Minibinder edits against a Verrucomicrobiota universal stress protein

The starting design was a 65-residue minibinder that lay against its target, a universal stress protein from Verrucomicrobiota, with one strand and one helix. Both the bound structures and the binding outcomes described here were computed, not measured.

Target sequence: METKQPLTSSLALNRILVPVDFSGFSSKAVRYAVRFAEQFGATLYLLYVLERSSFITGTDGVVITLPEGQMMNTTKTKLAAFAAEEIKEPVPVHTEVRIGRPYEEVINLAREMQVDLIIIATHGYTGLKHVFLGSTAELVVRHAPCPVLVVREKEHEFIAE

Starting binder: RSYEFVASGGSGKREVEFRSDDDEYIRLVLELENGDIFELYAPPDSSPAQLPLISALVKIILELN

Here is the predicted structure of the unmutated complex.
Amino acid sequence: METKQPLTSSLALNRILVPVDFSGFSSKAVRYAVRFAEQFGATLYLLYVLERSSFITGTDGVVITLPEGQMMNTTKTKLAAFAAEEIKEPVPVHTEVRIGRPYEEVINLAREMQVDLIIIATHGYTGLKHVFLGSTAELVVRHAPCPVLVVREKEHEFIAE
Amino acid sequence: RSYEFVASGGSGKREVEFRSDDDEYIRLVLELENGDIFELYAPPDSSPAQLPLISALVKIILELN
């Protein structure tokens, strides 16, 4: 008599964290996360981090501080809409908005929820000056309590002018 | 210490990089023909038990492309 294992039960992929910035790169990361979630029966966690600088805007030397509660509610609505648009498959999805430094909040949530995999896309709009790996991705890789999958595009040479 | 990942099927350029035990992480790089690059990092305390998960993720990436 032999008992068949119903899936790769020796593999612990139950929770996948995907930090998003609403760019096409983060959409790609979410699509791969969905495929992994379907294969392993994992739950997806989509995280958007509001940096403190997001509450400050100004022009001509005038500084305007935006209300935090309103920014949180607007961002939560935007993240929920992003998740609904990008994820049509019947996989469990949770969305989370946090205030802080992106890499710290990613690591904090990964520890809190005992995340098994973090998937990060690079070249998002929040990447300062399109740094090759991005400081957030590098810091997450260095400090993550679990494996990190980095998704990026190969740069192509563009010769113009 | 070195790890081998065997991938079959799919189209795409594959690159596997192993790091010594002195590194802070295990790094695997996959470069696909469509120009996407996947870098999988594992913490240095990762046991060999994480290798099957890493291999499964690689297979799924290659099968999707």
């Amino acid at each position: 008599m032999e008992t068949k294992q119903p899936l790769t039960s020796s593999l612990a992929l139950n929770r996948i964290l995907v930090p998003v910035d609403f760019s096409g790169f983060s959409s790609k990361a979410v699509r791969y996360a969905v495929r992994f979630a379907e294969q392993f029966g994992a739950t997806l966690y989509l995280l958007y981090v509001l940096e403190r600088s997001s509450f400050i805007t100004g022009t001509d030397g005038v500084v305007i501080t935006l209300p935090e509660g309103q920014m949180m509610n607007t961002t939560k609505t935007k993240l929920a809409a992003f998740a609904a648009e990008e994820i049509k498959e019947p996989v469990p999805v949770h969305t989370e908005v946090r205030i802080g430094r992106p890499y710290e909040e990613v690591i904090n949530l990964a520890r809190e929820m005992q995340v098994d995999l973090i998937i990060i896309a690079t070249h998002g709009y929040t990447g300062l000056k399109h740094v090759f790996l991005g400081s957030t991705a590098e810091l997450v890789v260095r400090h993550a309590p679990c494996p990190v999958l980095v998704v990026r595009e190969k740069e192509h040479e563009f010769i113009a002018e | 210490r070195s790890y081998e990942f065997v991938a079959s099927g799919g189209s795409g350029k594959r690159e596997v990089e192993f790091r010594s035990d002195d590194d802070e992480y295990i790094r695997l790089v996959l470069e696909l023909e469509n120009g996407d690059i996947f870098e999988l990092y594992a913490p240095p305390d990762s046991s060999p038990a994480q290798l099957p998960l890493i291999s499964a993720l690689v297979k799924i990436i290659l099968e999707l492309n």

The binder's third strand paired with the target's V148–R152 strand through backbone hydrogen bonds, which continued to target K154. Binder E31, D36 and E39 formed salt bridges with target K154, K28 and R152, respectively. The binder's helix covered a largely hydrophobic surface that included target L13, Y32, F36, F40, L117 and L149. Each variant was made from the best design so far, the incumbent, and compared with it. All edits refer to binder residues.

1. Y25→W + E39→D + A42→L + I61→V left predicted affinity about the same. On the binder's pairing strand, the shorter D39 kept the salt bridge to target R152, and L42 reached target P147. Binder loop residue 25 lost target V141, and helix residue 61 lost target F36 and L149. Gains and losses may have cancelled.

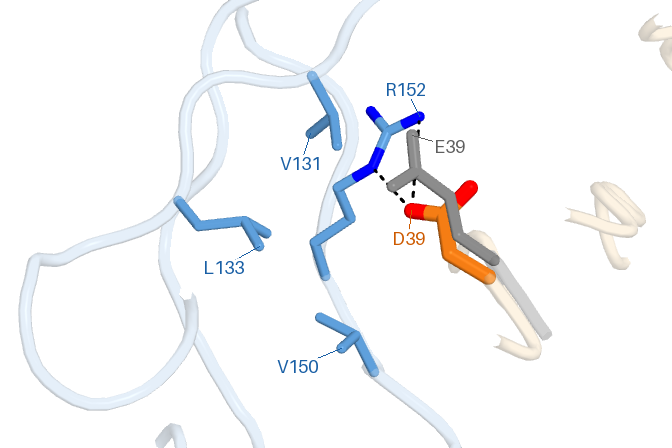
E39→D beside target V150 and R152, with the old side chain gray, the new one orange and target residues blue. Here and below, any dashes link polar atoms that lie close in one sampled model; only those that persist from model to model count as bonds in the text.

2. With D36→E + F38→M + L40→G + P52→K, predicted affinity was lower. On the pairing strand, binder E36 still bridged to target K28, and M38 still met target Y32, L149 and V151. Binder G40 had no side chain to cover target L149, and helix residue K52 only grazed target L11. Glycine also favors strands poorly, so it was a plausible but unproven cause.

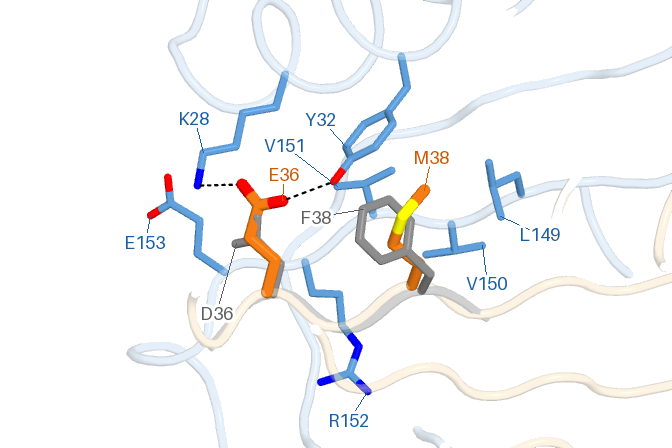
F38→M and D36→E near target K28, Y32, L149 and V151.

3. I37→Q made no real difference to predicted affinity. This pairing-strand residue kept its backbone bond and side-chain contact with target R152. It lost target K154, as did binder E31 and G35, which suggested that this lysine contributed little.

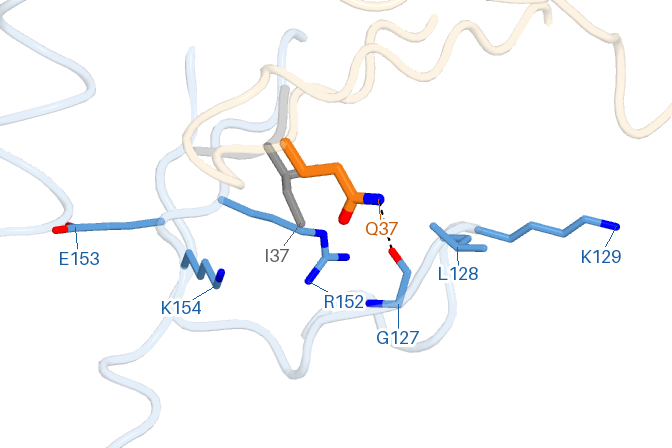
I37→Q near target R152, E153 and K154.

4. L32→E + L40→Q + I61→M + L64→F gave much lower predicted affinity. The complex could not be modelled reliably, so the new contacts were unknown. In the incumbent, binder strand residues L32 and L40 had lain near target Y32 and against target L149, respectively, while helix residues I61 and L64 covered target Y32, R35, F36 and L149. Putting polar groups into this hydrophobic region may have been costly.

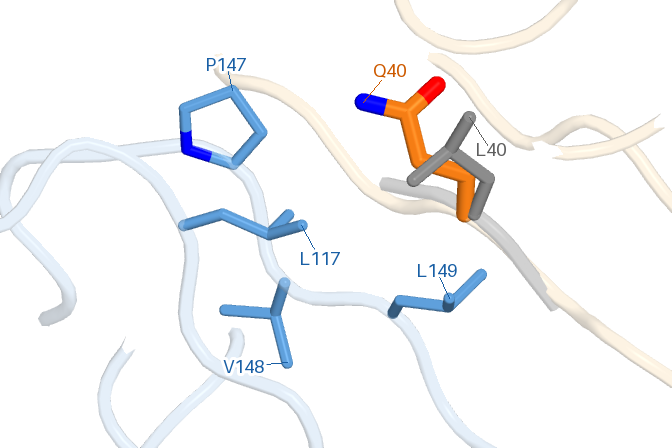
L40→Q near target L117, P147 and L149.

5. Predicted affinity held level with A42→L + L53→A + I60→M + I61→V. Binder strand residue L42 again reached target P147. In the binder's helix, A53 gave up target L13, M60 exchanged target F40 for R35, and V61 fell short of target F36 and L149. The helix seemed to tolerate some trimming, at least in this combination.

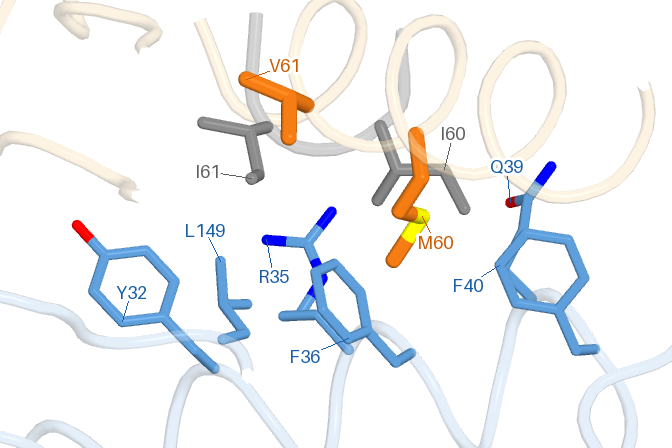
I60→M and I61→V facing target R35, F36, Q39, F40 and L149.

6. G35→Q left predicted affinity essentially unchanged. This residue, at the start of the binder's pairing strand, held target K154 through its backbone, and glutamine made the same hydrogen bond.

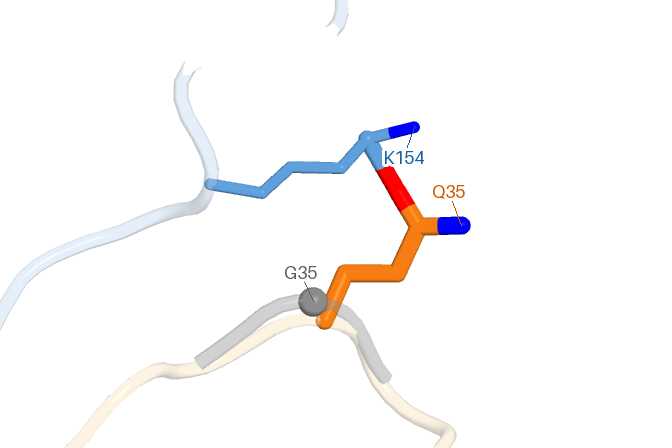
G35→Q beside target K154.

7. For F38→A + Y41→I + Q50→E + I61→L, predicted affinity was similar to the incumbent's. On the binder's strand, A38 lost most of the ring's contact with target Y32, L149 and V151, while I41 kept target V141 and the backbone bond to V148 but lost V150. In the binder's helix, E50 stayed against target P147 and L61 added target Y32. Binder L32 also met that tyrosine, so neighbors may have compensated for the missing ring.

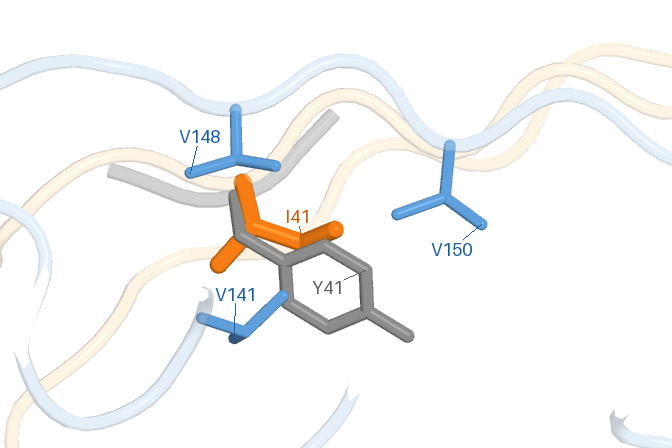
Y41→I near target V141, V148 and V150.

8. L40→F raised predicted affinity greatly and became the incumbent. Like the leucine, the new ring on the pairing strand rested against target L149. Nearby, target F40 now met binder L57 in place of A56 and I60. The contacts alone did not explain so large a gain, but the larger hydrophobic side chain may have better filled the space between the binder's strand, its helix and the target.

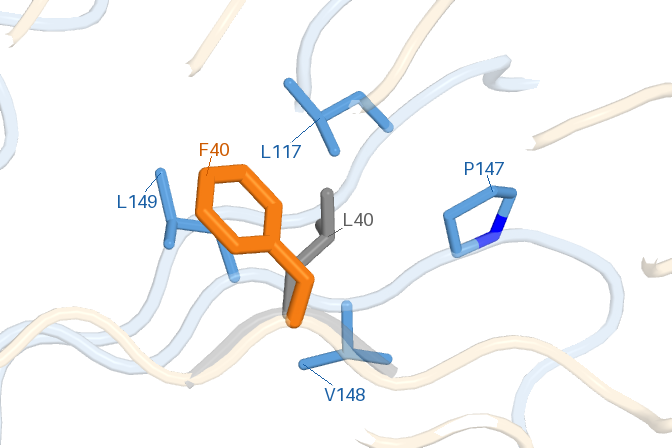
L40→F near target L117, P147 and L149.

9. I61→F lowered predicted affinity. This helix residue kept target F36 and exchanged target Y32 for L149. Further along the helix, binder Q50 lost target P147, and binder L53 and L57 lost target F40. The ring was probably too bulky here and shifted the helix.

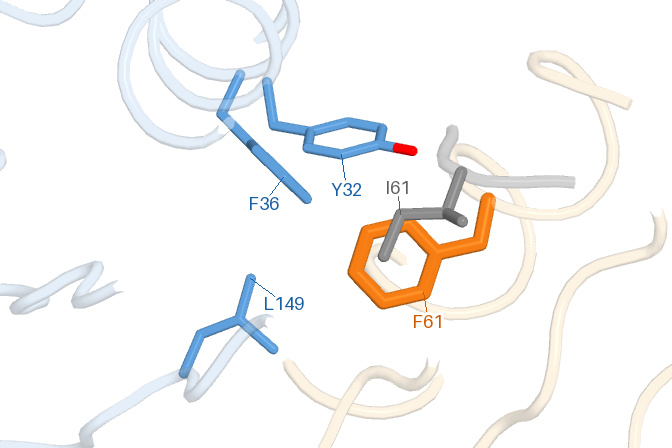
I61→F facing target Y32, F36 and L149.

10. Predicted affinity was higher with Y25→T + E31→N + D36→N + P52→E, and all four edits entered the incumbent. On the pairing strand, binder N36 replaced the salt bridge to target K28 with a hydrogen bond and removed a negative charge near target E153. Binder loop residue T25 let go of target V141, and N31, on the second strand, gave up the salt bridge to target K154. In the binder's helix, E52 sat more closely against target L11, while I54, I60 and I61 gained target P147, F40 and L149, respectively. Less repulsion or a better-seated helix could explain the gain, but no edit was tested alone.

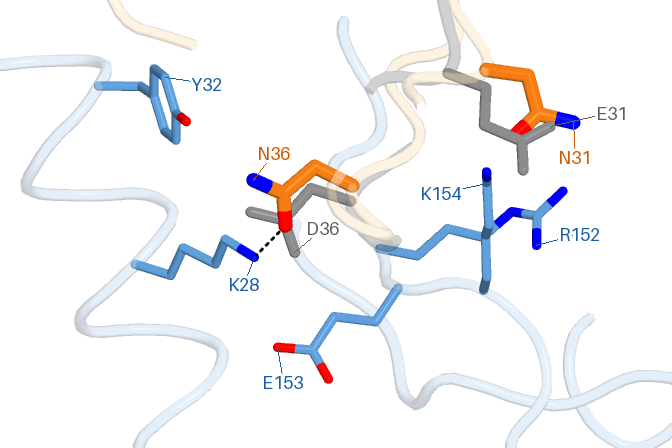
D36→N and E31→N near target K28, E153 and K154.

11. S11→L + G12→P + P43→D + I54→V had no clear effect on predicted affinity. Binder loop positions 11 and 12 had no lasting target contact before or after. Binder D43, just past the pairing strand, lost the proline's contact with target C146, apparently at little cost, and helix residue V54 still met target P147.

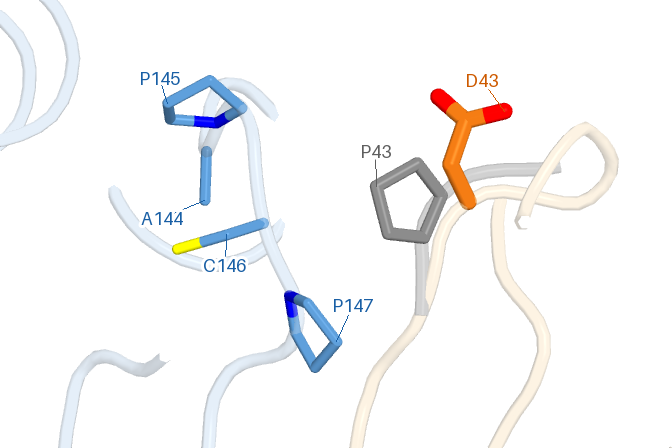
P43→D beside target P145, C146 and P147.

12. L32→K brought predicted affinity down. This second-strand residue had only brushed target K154 and now made a backbone hydrogen bond to it. However, binder I61 lost target L149 and binder N65 lost its hydrogen bond to target Y32. The leucine may have supported the end of the binder's helix, a role a charged side chain would fill poorly.

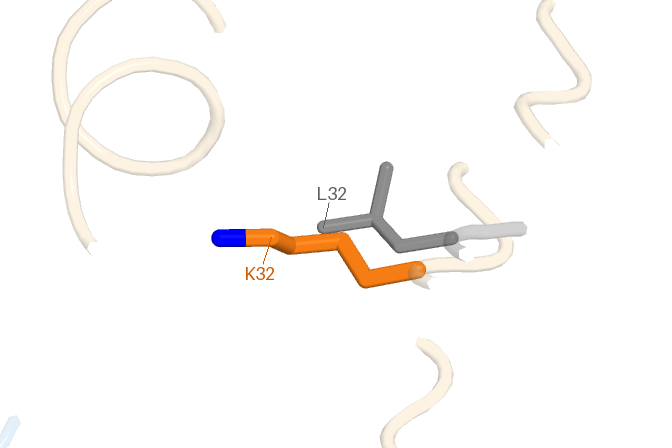
L32→K, with no target residue close enough to be drawn.

13. Q50→E produced about the same predicted affinity. Both side chains, early in the binder's helix, lay against target P147. They have similar shapes, and the uncharged proline offered the new charge no partner.

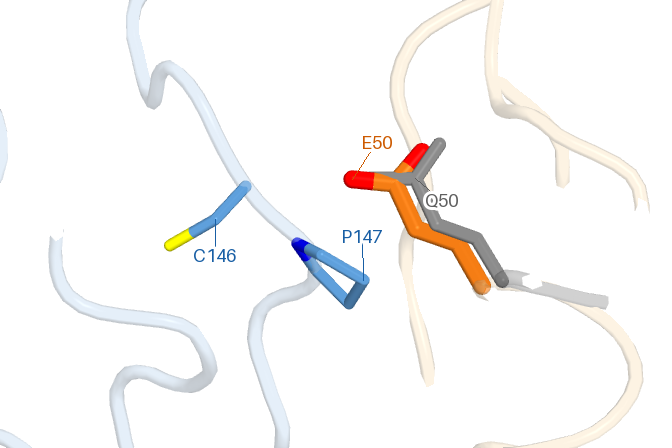
Q50→E beside target C146 and P147.

14. With F38→Y + E39→Y + F40→M + A42→F, all on the pairing strand, predicted affinity fell. Binder Y38 added a hydrogen bond to target Y32, F42 reached target P147, and M40 still touched target L149. Binder Y39 gained target V131 and V150 but lost the salt bridge to R152. The loss of that bridge, or of the ring at binder position 40, may have outweighed the added contacts.

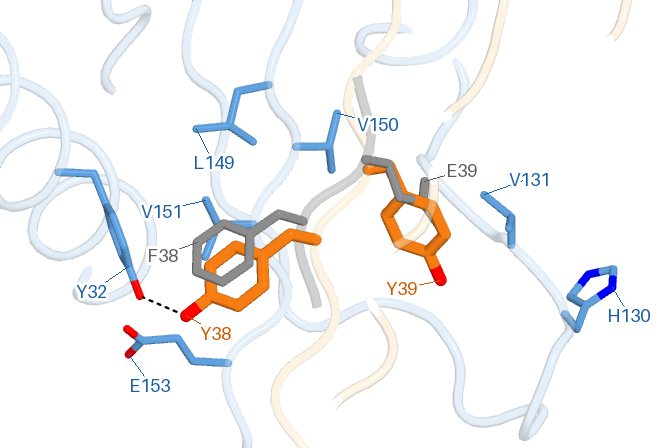
F38→Y and E39→Y near target Y32, V131, L149 and V150.

15. F38→M on its own made predicted affinity much lower. The ring on the pairing strand had covered target Y32, L149 and V151, and with methionine no dependable bound arrangement emerged. A flexible chain may fit this patch poorly. Yet methionine had kept those contacts in variant 2, and alanine was tolerated in variant 7, so the ring's value probably depended on its surroundings.

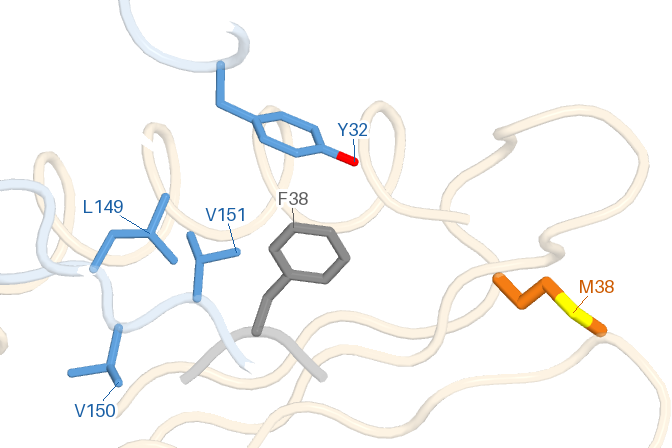
F38→M laid onto the earlier design's pose, near target Y32, L149 and V151.

16. Predicted affinity dropped sharply with L32→D + N36→Y + I60→P + N65→G. Binder strand residue Y36 lay against target F25, K28 and E153 but lost the hydrogen bond to K28, and terminal G65 bonded to target Y32 through its backbone. Binder P60 kept little of the isoleucine's contact with target F36, Q39 and F40. Proline tends to break helices, and binder D32, hardly touching the target, again put a charge in the leucine's place. Either could have done the damage.

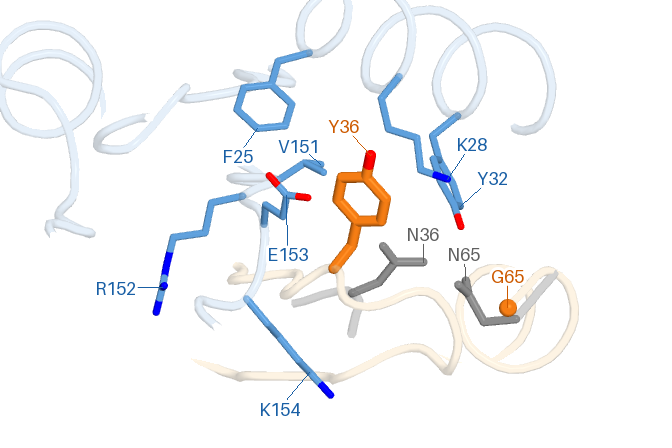
N36→Y and N65→G near target F25, K28, Y32 and E153.

17. E33→D + Q50→H + L53→W + I60→K resulted in lower predicted affinity. Binder loop residue 33 stayed clear of the target. In the binder's helix, H50 drew away from target P147, while W53 kept target L13, gained L117 and P147, and lost F40. Binder K60 retained only target F36, and binder L57 lost target L117. Crowding by tryptophan, or a charge on the hydrophobic face, may have been responsible.

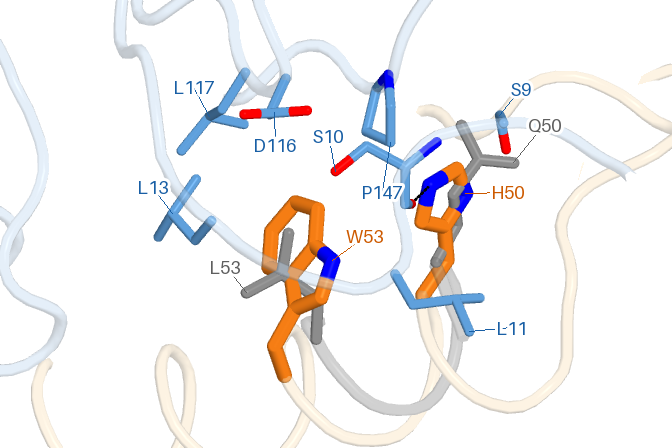
L53→W and Q50→H near target L11, L13, L117 and P147.

18. For E39→V + A56→V + L57→F + N65→D, predicted affinity was far lower. Binder strand residue V39 touched target V131 but lost the salt bridge to R152, while terminal D65 kept the hydrogen bond to target Y32. In the binder's helix, V56 met target F40 and F57 added target L13. Binder L53, I54 and I61 lost target L13, P147 and L149, respectively, suggesting that the extra bulk displaced the helix. The missing salt bridge may also have mattered.

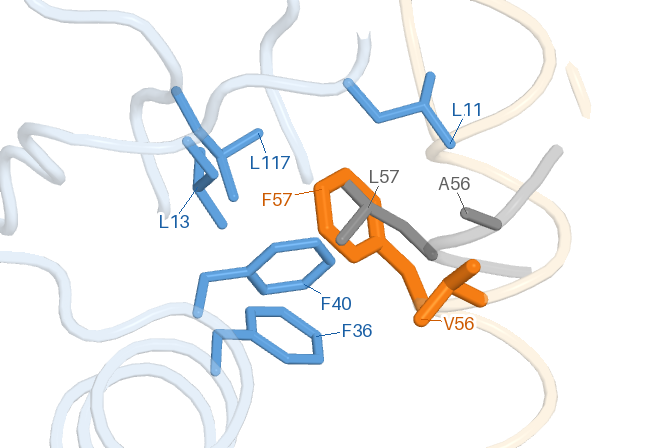
L57→F and A56→V facing target L13, F36, F40 and L117.

The best design was variant 10, which carried Y25→T + E31→N + D36→N + L40→F + P52→E relative to the start. Its predicted affinity was much higher than the starting design's, and its interface was modelled with confidence.

Final binder: RSYEFVASGGSGKREVEFRSDDDETIRLVLNLENGNIFEFYAPPDSSPAQLELISALVKIILELN

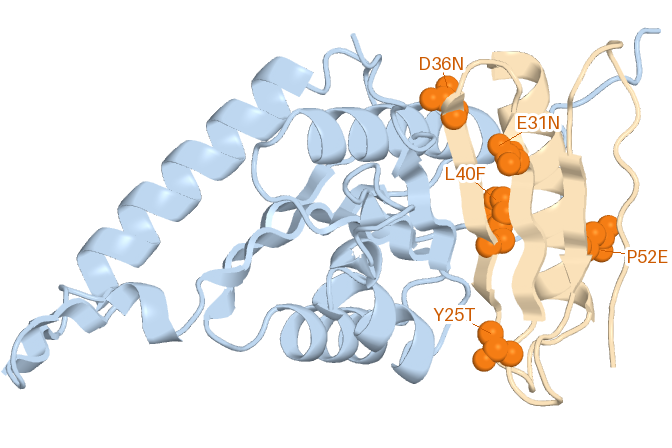
The final complex, with the target pale blue, the binder pale orange and the side chains that differ from the start as orange spheres.

The predictions favored a binder strand paired with target V148–R152, with phenylalanine at binder positions 38 and 40 over target Y32, L149 and V151. These positions had the clearest single-edit evidence, although the need for a ring at 38 depended on context. An acidic residue at binder 39, facing target R152, and a neutral amide at binder 36, between target K28 and E153, were favored on evidence from combined edits only.

On the binder's helix, the predictions favored medium-sized aliphatic side chains at 53, 57, 60 and 61 against target L13, F36, F40, L117 and L149, with leucine at binder 32 as likely support. Binder positions 35, 37 and 50 tolerated polar replacements. The changes to avoid were methionine at binder 38, a charge at 32 and phenylalanine at 61. Less certainly, the predictions also disfavored glycine or a polar residue at binder 40, large rings at 53 or 57, and proline or lysine at 60.